# Minibinder variants against a putative nucleic acid-binding Zn-ribbon protein from Bacillales

Target sequence: MPKQETLMVTCIGCNHVSQIPVENLLDYSCITCGKSSLQIKETEQEALVNELDEASNEMDSVIGNVANGRMDSEMASDWLEHESSQIVETLDKAREFLEESDDMDLRGV

Starting binder: NLSRKEMERRIEELLEKYRKDPKGMSRKEKVELLELMAQYNGMPEGPYKTLREYLEISNKFDEMRKKRKLLNN

The predicted pose of the binder on its target:
């Protein structure tokens, strides 16, 4: 195998994040608390990608309303100012996810 | 920095692209269009920052997806 595939996992019991080889998933035991329950970070990544796609769909809806004459550009600006808070929430989660991934890389864990 | 006339022209261009092919607008183009409409209407910078952060973070997730495909090759 050219490189051992690894996954980032979170211990459900204590939230310790670690990077483990895929082949070790069945034998996983958290080094901090000893529990075997884990959450795979790729599932978290997929959920965040879906939220980012939903933001894209909302932007499409606004753009479509402007294009077909149901809204003008001032109303689209108002949407951005007042109703983009869902996007902000998604960005906060996504940024935290990216920071956790970078921290694991820097530590070599 | 675009003049108001240039902003109007670009907004119209992007809207016409949407009318011809709604599924063909990229993430960058959607963000550009929304930013231009907000800028044209004098909106404060805060909402601009949100859209630029959206573009940056989405690109980082795309890069992670590409990196994973390369490692699985």
């Amino acid at each position: 195998m050219p490189k051992q595939e690894t996954l980032m996992v979170t211990c459900i019991g204590c939230n310790h994040v670690s990077q483990i080889p895929v082949e070790n998933l069945l034998d996983y035991s958290c080094i901090t608390c000893g529990k075997s329950s884990l959450q795979i970070k790729e599932t978290e990544q997929e959920a965040l990608v879906n939220e980012l796609d939903e933001a894209s769909n909302e932007m499409d809806s606004v753009i479509g309303n402007v294009a077909n004459g149901r809204m003008d550009s001032e109303m689209a600006s108002d949407w951005l100012e007042h109703e983009s808070s869902q996007i902000v929430e998604t960005l906060d989660k996504a940024r935290e996810f990216l920071e956790e991934s970078d921290d694991m890389d820097l530590r070599g864990v | 920095n675009l003049s108001r006339k240039e902003m109007e022209r670009r907004i119209e261009e992007l809207l016409e692209k949407y009318r011809k092919d709604p599924k063909g607008m990229s993430r960058k183009e959607k963000v550009e269009l929304l930013e231009l409409m907000a800028q044209y209407n004098g909106m404060p910078e805060g909402p601009y920052k949100t859209l630029r952060e959206y573009l940056e973070i989405s690109n980082k997730f795309d890069e992670m997806r590409k990196k994973r495909k390369l490692l699985n090759n």

All structures and binding effects here are computed rather than measured, and may be mistaken.

## Threonine in place of Ser58, lysine in place of Leu71

These two mutations in the binder's third helix leave the prediction essentially unchanged. Threonine only grazes target Leu52, as serine does, and position 71 gives up a faint contact with target Lys3. Elsewhere, binder Tyr54 loses its hydrogen bond to the backbone of target Leu52 at no evident cost. The starting sequence remains the working design.

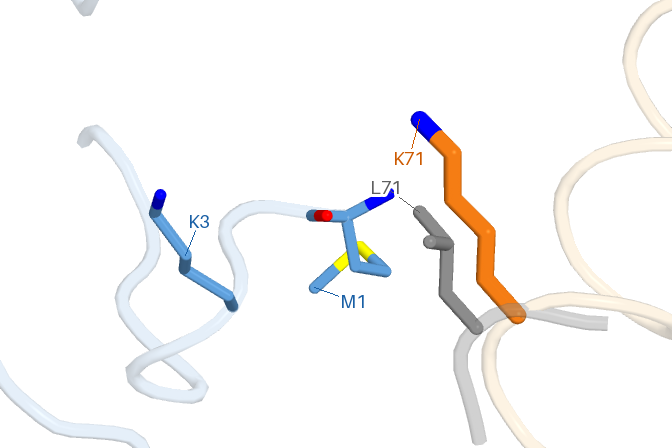
Lysine in place of Leu71 with target Met1 and Lys3, showing the old side chain in gray, the new in orange and target residues in blue. Dashes in these pictures mark polar contacts in a single prediction; some don't hold up in repeat predictions, and the text doesn't count them.

## Alanine in place of Leu51, phenylalanine in place of Leu71

The modelled interface deteriorates. In helix 3, binder Leu51 rests against target Met59 and Leu80, whereas alanine scarcely reaches Met59. Phe71 finds no lasting partner. Lost hydrophobic packing at position 51 is the likelier cause, though the mutations are not tested separately. Neither is kept.

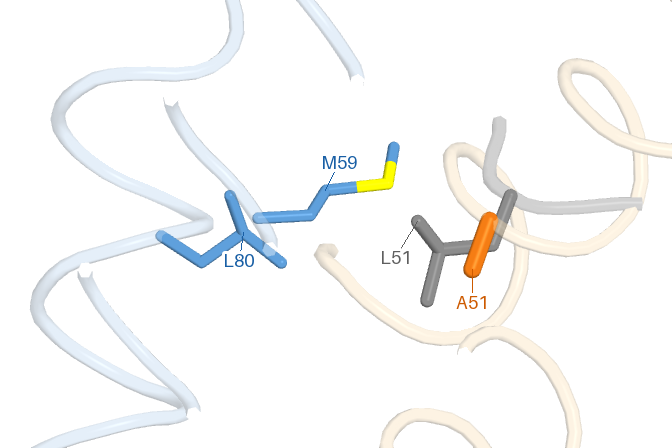
Alanine in place of Leu51, with target Met59 and Leu80.

## Valine in place of Leu33, tryptophan in place of Lys60

This variant comes out ahead in the prediction. In helix 2, the smaller valine preserves leucine's contact with target Ile63. In helix 3, tryptophan keeps lysine's contact with target Leu98 and extends to Glu99, while binder Arg68 loses its salt bridge to target Glu42. The broad indole ring may cover more surface, but the gain cannot be assigned to either mutation alone. Both enter the working design.

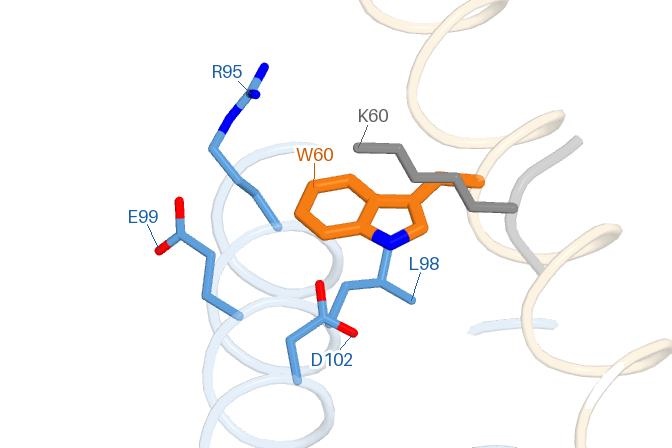
Tryptophan in place of Lys60, with target Arg95, Leu98, Glu99 and Asp102.

## Tyrosine in place of Ile57, isoleucine in place of Ser58

Together, these helix 3 neighbours are predicted to destabilize the complex severely. Binder Ile57 lies against target Leu91, Arg95 and Leu98; tyrosine adds a hydrogen bond to Arg95 but loses Leu98. Ile58 settles against target Leu52, while binder Met64 parts from target Phe97. Two larger side chains may disturb the helix's fit, although the contacts hardly explain so large an effect. The pair is dropped.

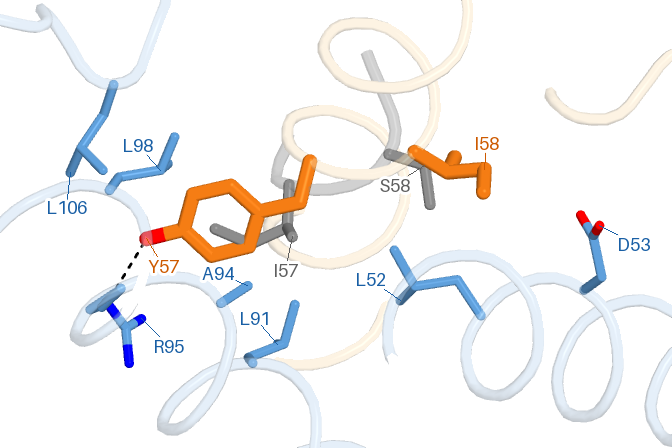
Tyrosine in place of Ile57 and isoleucine in place of Ser58, with target Leu52, Leu91, Arg95 and Leu98.

## Aspartate in place of Glu53, lysine in place of Trp60

The predicted effect is neutral. In helix 3, binder Glu53 only brushes target Leu91 and Arg95, while aspartate forms a salt bridge with Arg95. The restored lysine holds target Leu98 but not Glu99. Either the changes offset each other or tryptophan contributes little. The working design retains Glu53 and Trp60.

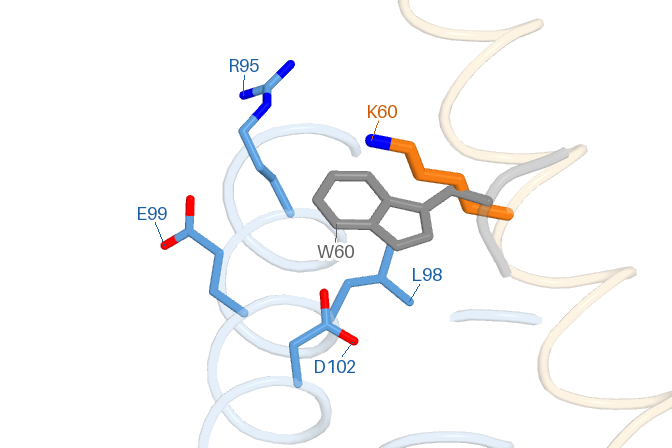
Lysine in place of Trp60, with target Leu98 and Glu99.

## Leucine in place of Lys30, methionine in place of Arg68

The modelled interaction gets weaker. Leucine in helix 2 still touches target Asp60 and Ile63, but cannot reproduce lysine's salt bridge to Asp60. Near the binder's C-terminus, methionine trades arginine's glancing contacts for packing against target Met8 and Glu42. The missing charge pair plausibly outweighs the gains, which include a hydrogen bond from binder Tyr18 to target Asp60. Both mutations are set aside.

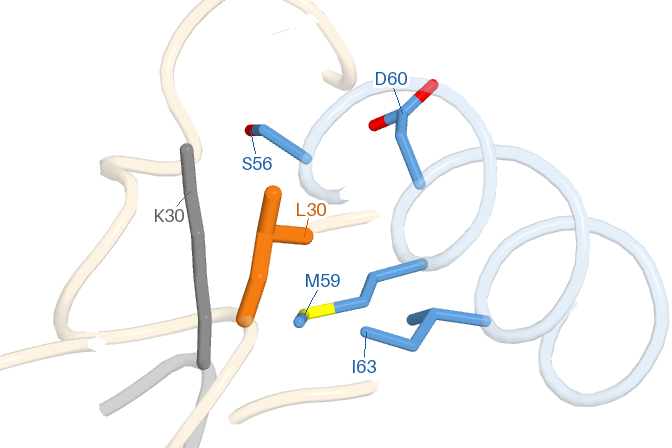
Leucine in place of Lys30, with target Asp60 and Ile63.

## Alanine in place of Met43, valine in place of Pro47

With this pair, the modelled interface improves. Met43, in the loop before helix 3, lies across target Ser77, Leu80 and Glu81; alanine merely skims Ser77. Valine, early in helix 3, meets target Leu80 and Glu81 just as proline does. Binder Asn41 gains contact with target Ser77, and binder Glu53 with target Leu91, though it also nears the like-charged target Asp92.

A smaller loop residue or release of proline's backbone constraint may let the helices seat better, but the contacts do not settle this. Both mutations are carried forward.

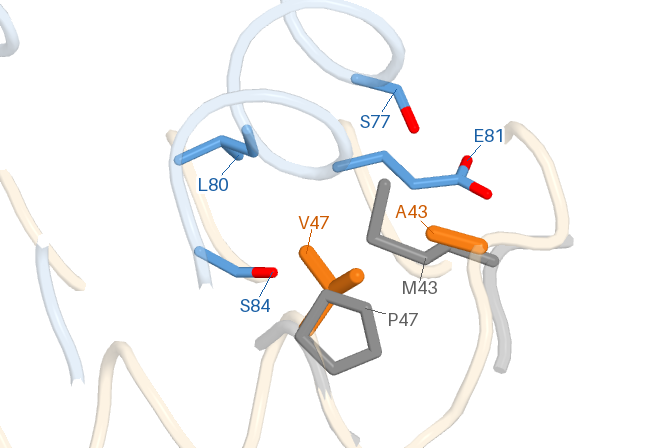
Valine in place of Pro47 and alanine in place of Met43, with target Ser77, Leu80 and Glu81.

## Arginine in place of Leu34, glycine in place of Met37

The variant falls far behind in the prediction, and its placement is too uncertain for new contacts to be read. In the working design's helix 2, Leu34 covers target Met59, Ile63 and Leu80, and Met37 covers target Val66, Ser73 and Ala76. Arginine probably brings a charge into this largely nonpolar patch, while glycine removes a side chain and may loosen the helix. Neither is adopted.

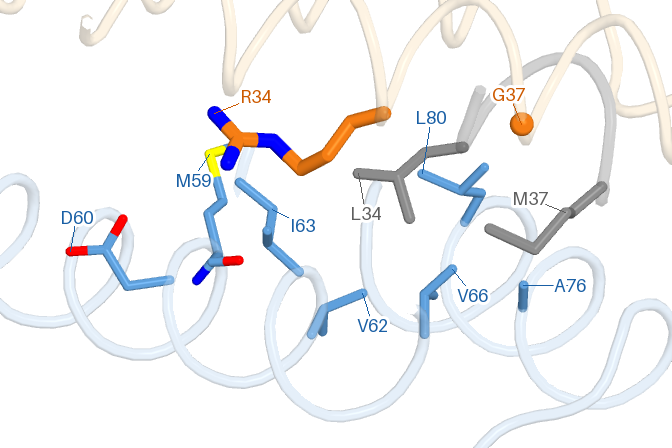
Arginine in place of Leu34 and glycine in place of Met37, with target Met59, Ile63, Val66, Ala76 and Leu80.

## Threonine in place of Leu51, asparagine in place of Tyr54

The predicted effect is strongly negative. Threonine loses leucine's contact with target Met59 and hardly reaches Leu80. One turn along helix 3, Tyr54 spans target Leu52, Met59 and Leu91, of which asparagine retains only Leu91. The smaller, polar side chains seem to leave a hydrophobic surface poorly covered. The working design stands.

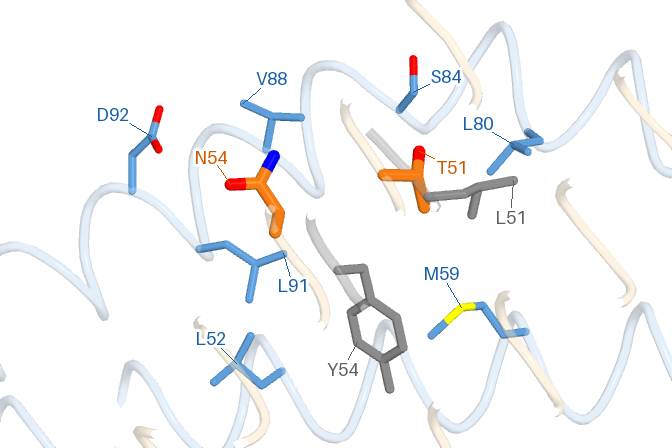
Asparagine in place of Tyr54 and threonine in place of Leu51, with target Leu52, Met59, Leu80 and Leu91.

## Tyrosine in place of Gly46, lysine in place of Arg68

At opposite ends of helix 3, these mutations leave the modelled interaction about as strong as before. Tyrosine reaches target Ser84, where glycine has no stable contact. Lysine loses the hydrogen bond that Arg68 now makes to target Ser101 and only grazes Gln45. Both positions may be too peripheral to matter much, and neither change is kept.

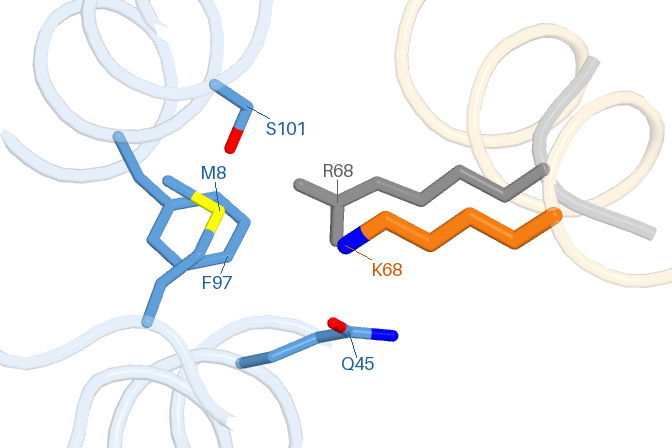
Lysine in place of Arg68, with target Gln45 and Ser101.

## Serine in place of Asn41, glutamine in place of Thr50

This combination is predicted to destabilize the complex. Asn41, late in helix 2, hydrogen-bonds to both the backbone and side chain of target Ser73 and rests against Glu74 and Ser77. Serine bonds to the backbones of Ser73 and Glu74 but loses that packing. In helix 3, glutamine keeps threonine's contact with target Ile87 and exchanges Val88 for Ser84. Either loss of close fit could be responsible, and both mutations are discarded.

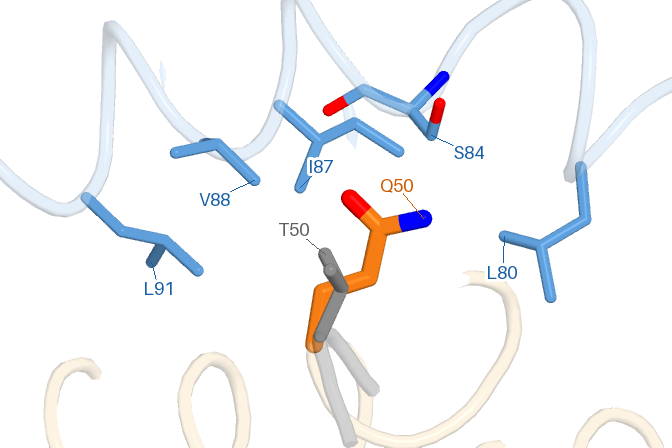
Glutamine in place of Thr50, with target Ser84, Ile87 and Val88.

## Leucine in place of Lys30, arginine in place of Tyr54

The modelled interaction gets much weaker. Leucine again removes the salt bridge to target Asp60. Arginine touches target Val88 and Leu91 and pairs with Asp92, but abandons tyrosine's contacts with Leu52 and Met59. The decline exceeds that of the earlier Leu30 variant, suggesting that a new salt bridge cannot replace the ring's hydrophobic packing. Nothing is carried forward.

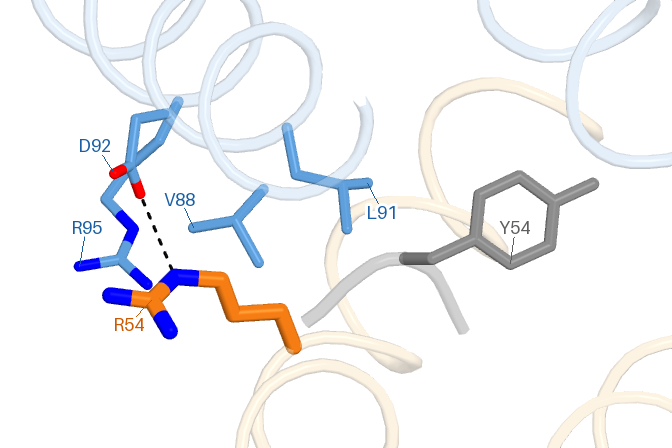
Arginine in place of Tyr54, with target Val88, Leu91 and Asp92 and the old binder laid onto the new pose.

## Glutamine in place of Asn41, serine in place of Phe61

Here the modelled interface deteriorates sharply. Glutamine preserves most of asparagine's contacts, losing the bond to the backbone of target Ser73. In helix 3, Phe61 fills a pocket lined by target Gln45, Leu48, Val49, Leu52, Ala94, Phe97 and Leu98, whereas serine makes only faint contacts. Emptying this mostly nonpolar pocket is probably the main cost. The variant is dropped.

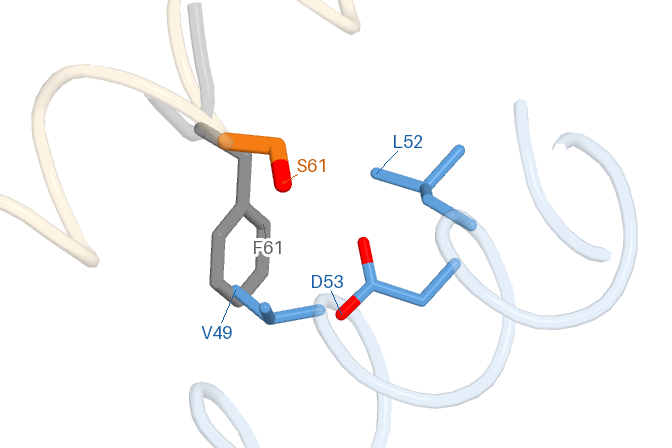
Serine in place of Phe61, with target Val49, Leu52 and Asp53 and the old binder superimposed on the new pose.

## Arginine in place of Lys30, alanine in place of Val33

These helix 2 mutations come out level in the prediction. Arginine maintains the salt bridge to target Asp60 and the contact with Ile63, consistent with either positive side chain serving here. Alanine largely withdraws from target Ile63, so bulk at position 33 appears dispensable. Lys30 and Val33 stay.

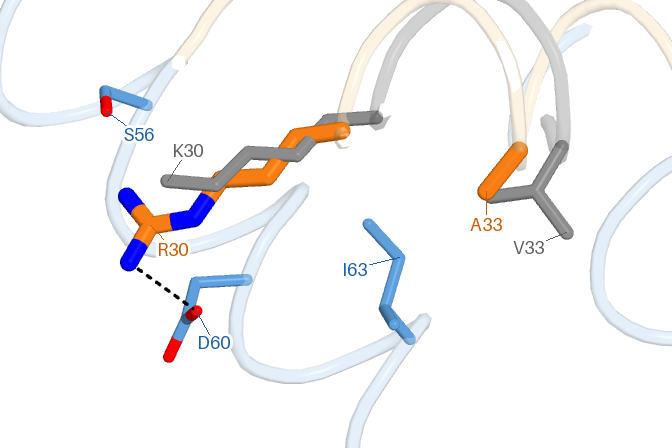
Arginine in place of Lys30 and alanine in place of Val33, with target Asp60 and Ile63.

## Arginine in place of Lys30, phenylalanine in place of Glu53

Predicted stability is about the same. Arg30 again pairs with target Asp60. Binder Glu53 now has a salt bridge to target Arg95 but sits near the negative Asp92. Phenylalanine removes both attraction and repulsion while lying against target Leu91 and Arg95, which may be an even trade. The working design is unchanged.

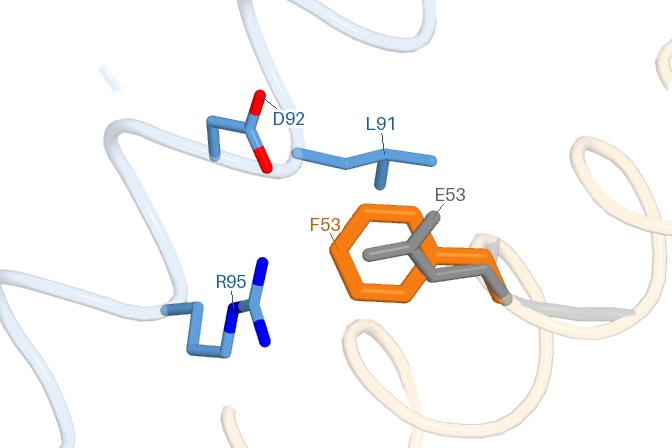
Phenylalanine in place of Glu53, with target Leu91, Asp92 and Arg95.

## Isoleucine in place of Thr50, lysine in place of Trp60

The modelled interface neither improves nor deteriorates appreciably. Isoleucine, branched like threonine, retains target Ile87 and Val88 and adds Ser84. Lysine meets target Leu98 as tryptophan does, again suggesting that position 60 needs no aromatic ring. Neither mutation is taken up.

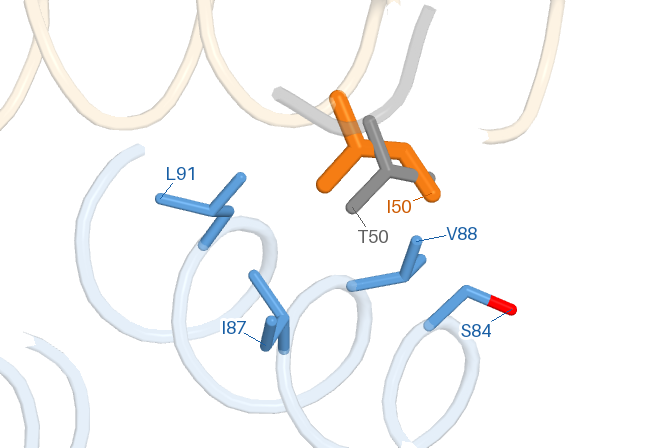
Isoleucine in place of Thr50, with target Ser84, Ile87 and Val88.

## Phenylalanine in place of Leu51, serine in place of Met64

For this helix 3 pair, the predicted effect is negative. Phenylalanine keeps target Met59 and Leu80 and adds Glu83 and Ser84, but neighbouring binder Thr50 loses target Val88. Serine gives up methionine's packing against target Phe97 and Leu98. Crowding at position 51, lost nonpolar cover at 64, or both could explain the result. The pair is not kept.

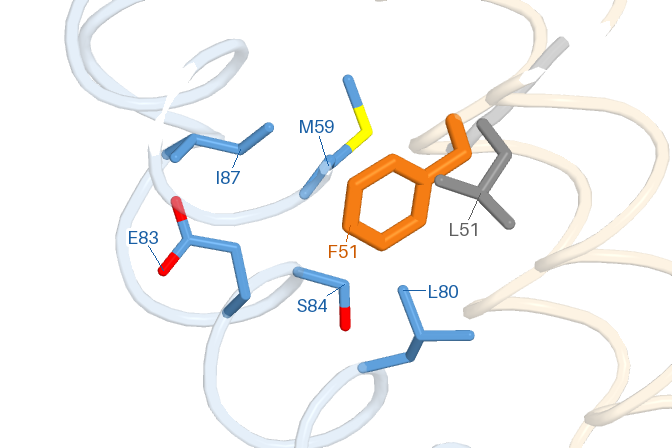
Phenylalanine in place of Leu51, with target Met59, Leu80, Glu83 and Ser84.

## The resulting design and what the target favors

The best design overall carries Val33, Ala43, Val47 and Trp60. It comes out far ahead of the start in the prediction, with a confidently modelled interface.

Final binder: NLSRKEMERRIEELLEKYRKDPKGMSRKEKVEVLELMAQYNGAPEGVYKTLREYLEISNWFDEMRKKRKLLNN

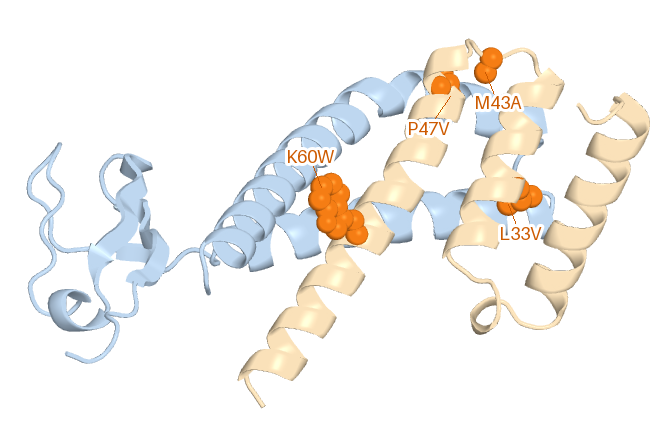
The whole final complex, with the target pale blue, the binder pale orange and side chains that differ from the start as orange spheres.

The predictions favor a continuous hydrophobic face on binder helices 2 and 3. Leu34 and Met37 cover the patch around target Ile63 and Val66, and binder Leu51 meets target Met59 and Leu80. Aromatic rings suit position 54, across target Leu52, Met59 and Leu91, and position 61, in the pocket by target Phe97. Binder Ile57 and Met64 extend this face.

Among polar contacts, the models favor lysine or arginine at position 30, opposite target Asp60, and asparagine at 41, beside target Ser73. Alanine at 43 and valine at 47 are favored as a pair. Threonine or isoleucine fits at 50, and positions 33, 53 and 60 tolerate several side chains.

Because every variant pairs two mutations, these individual preferences remain inferences. The predictions argue against placing small, polar or charged residues in the core of the hydrophobic face, enlarging positions 57 and 58 together, or removing the positive charge at 30, even when new hydrogen bonds or salt bridges appear in exchange.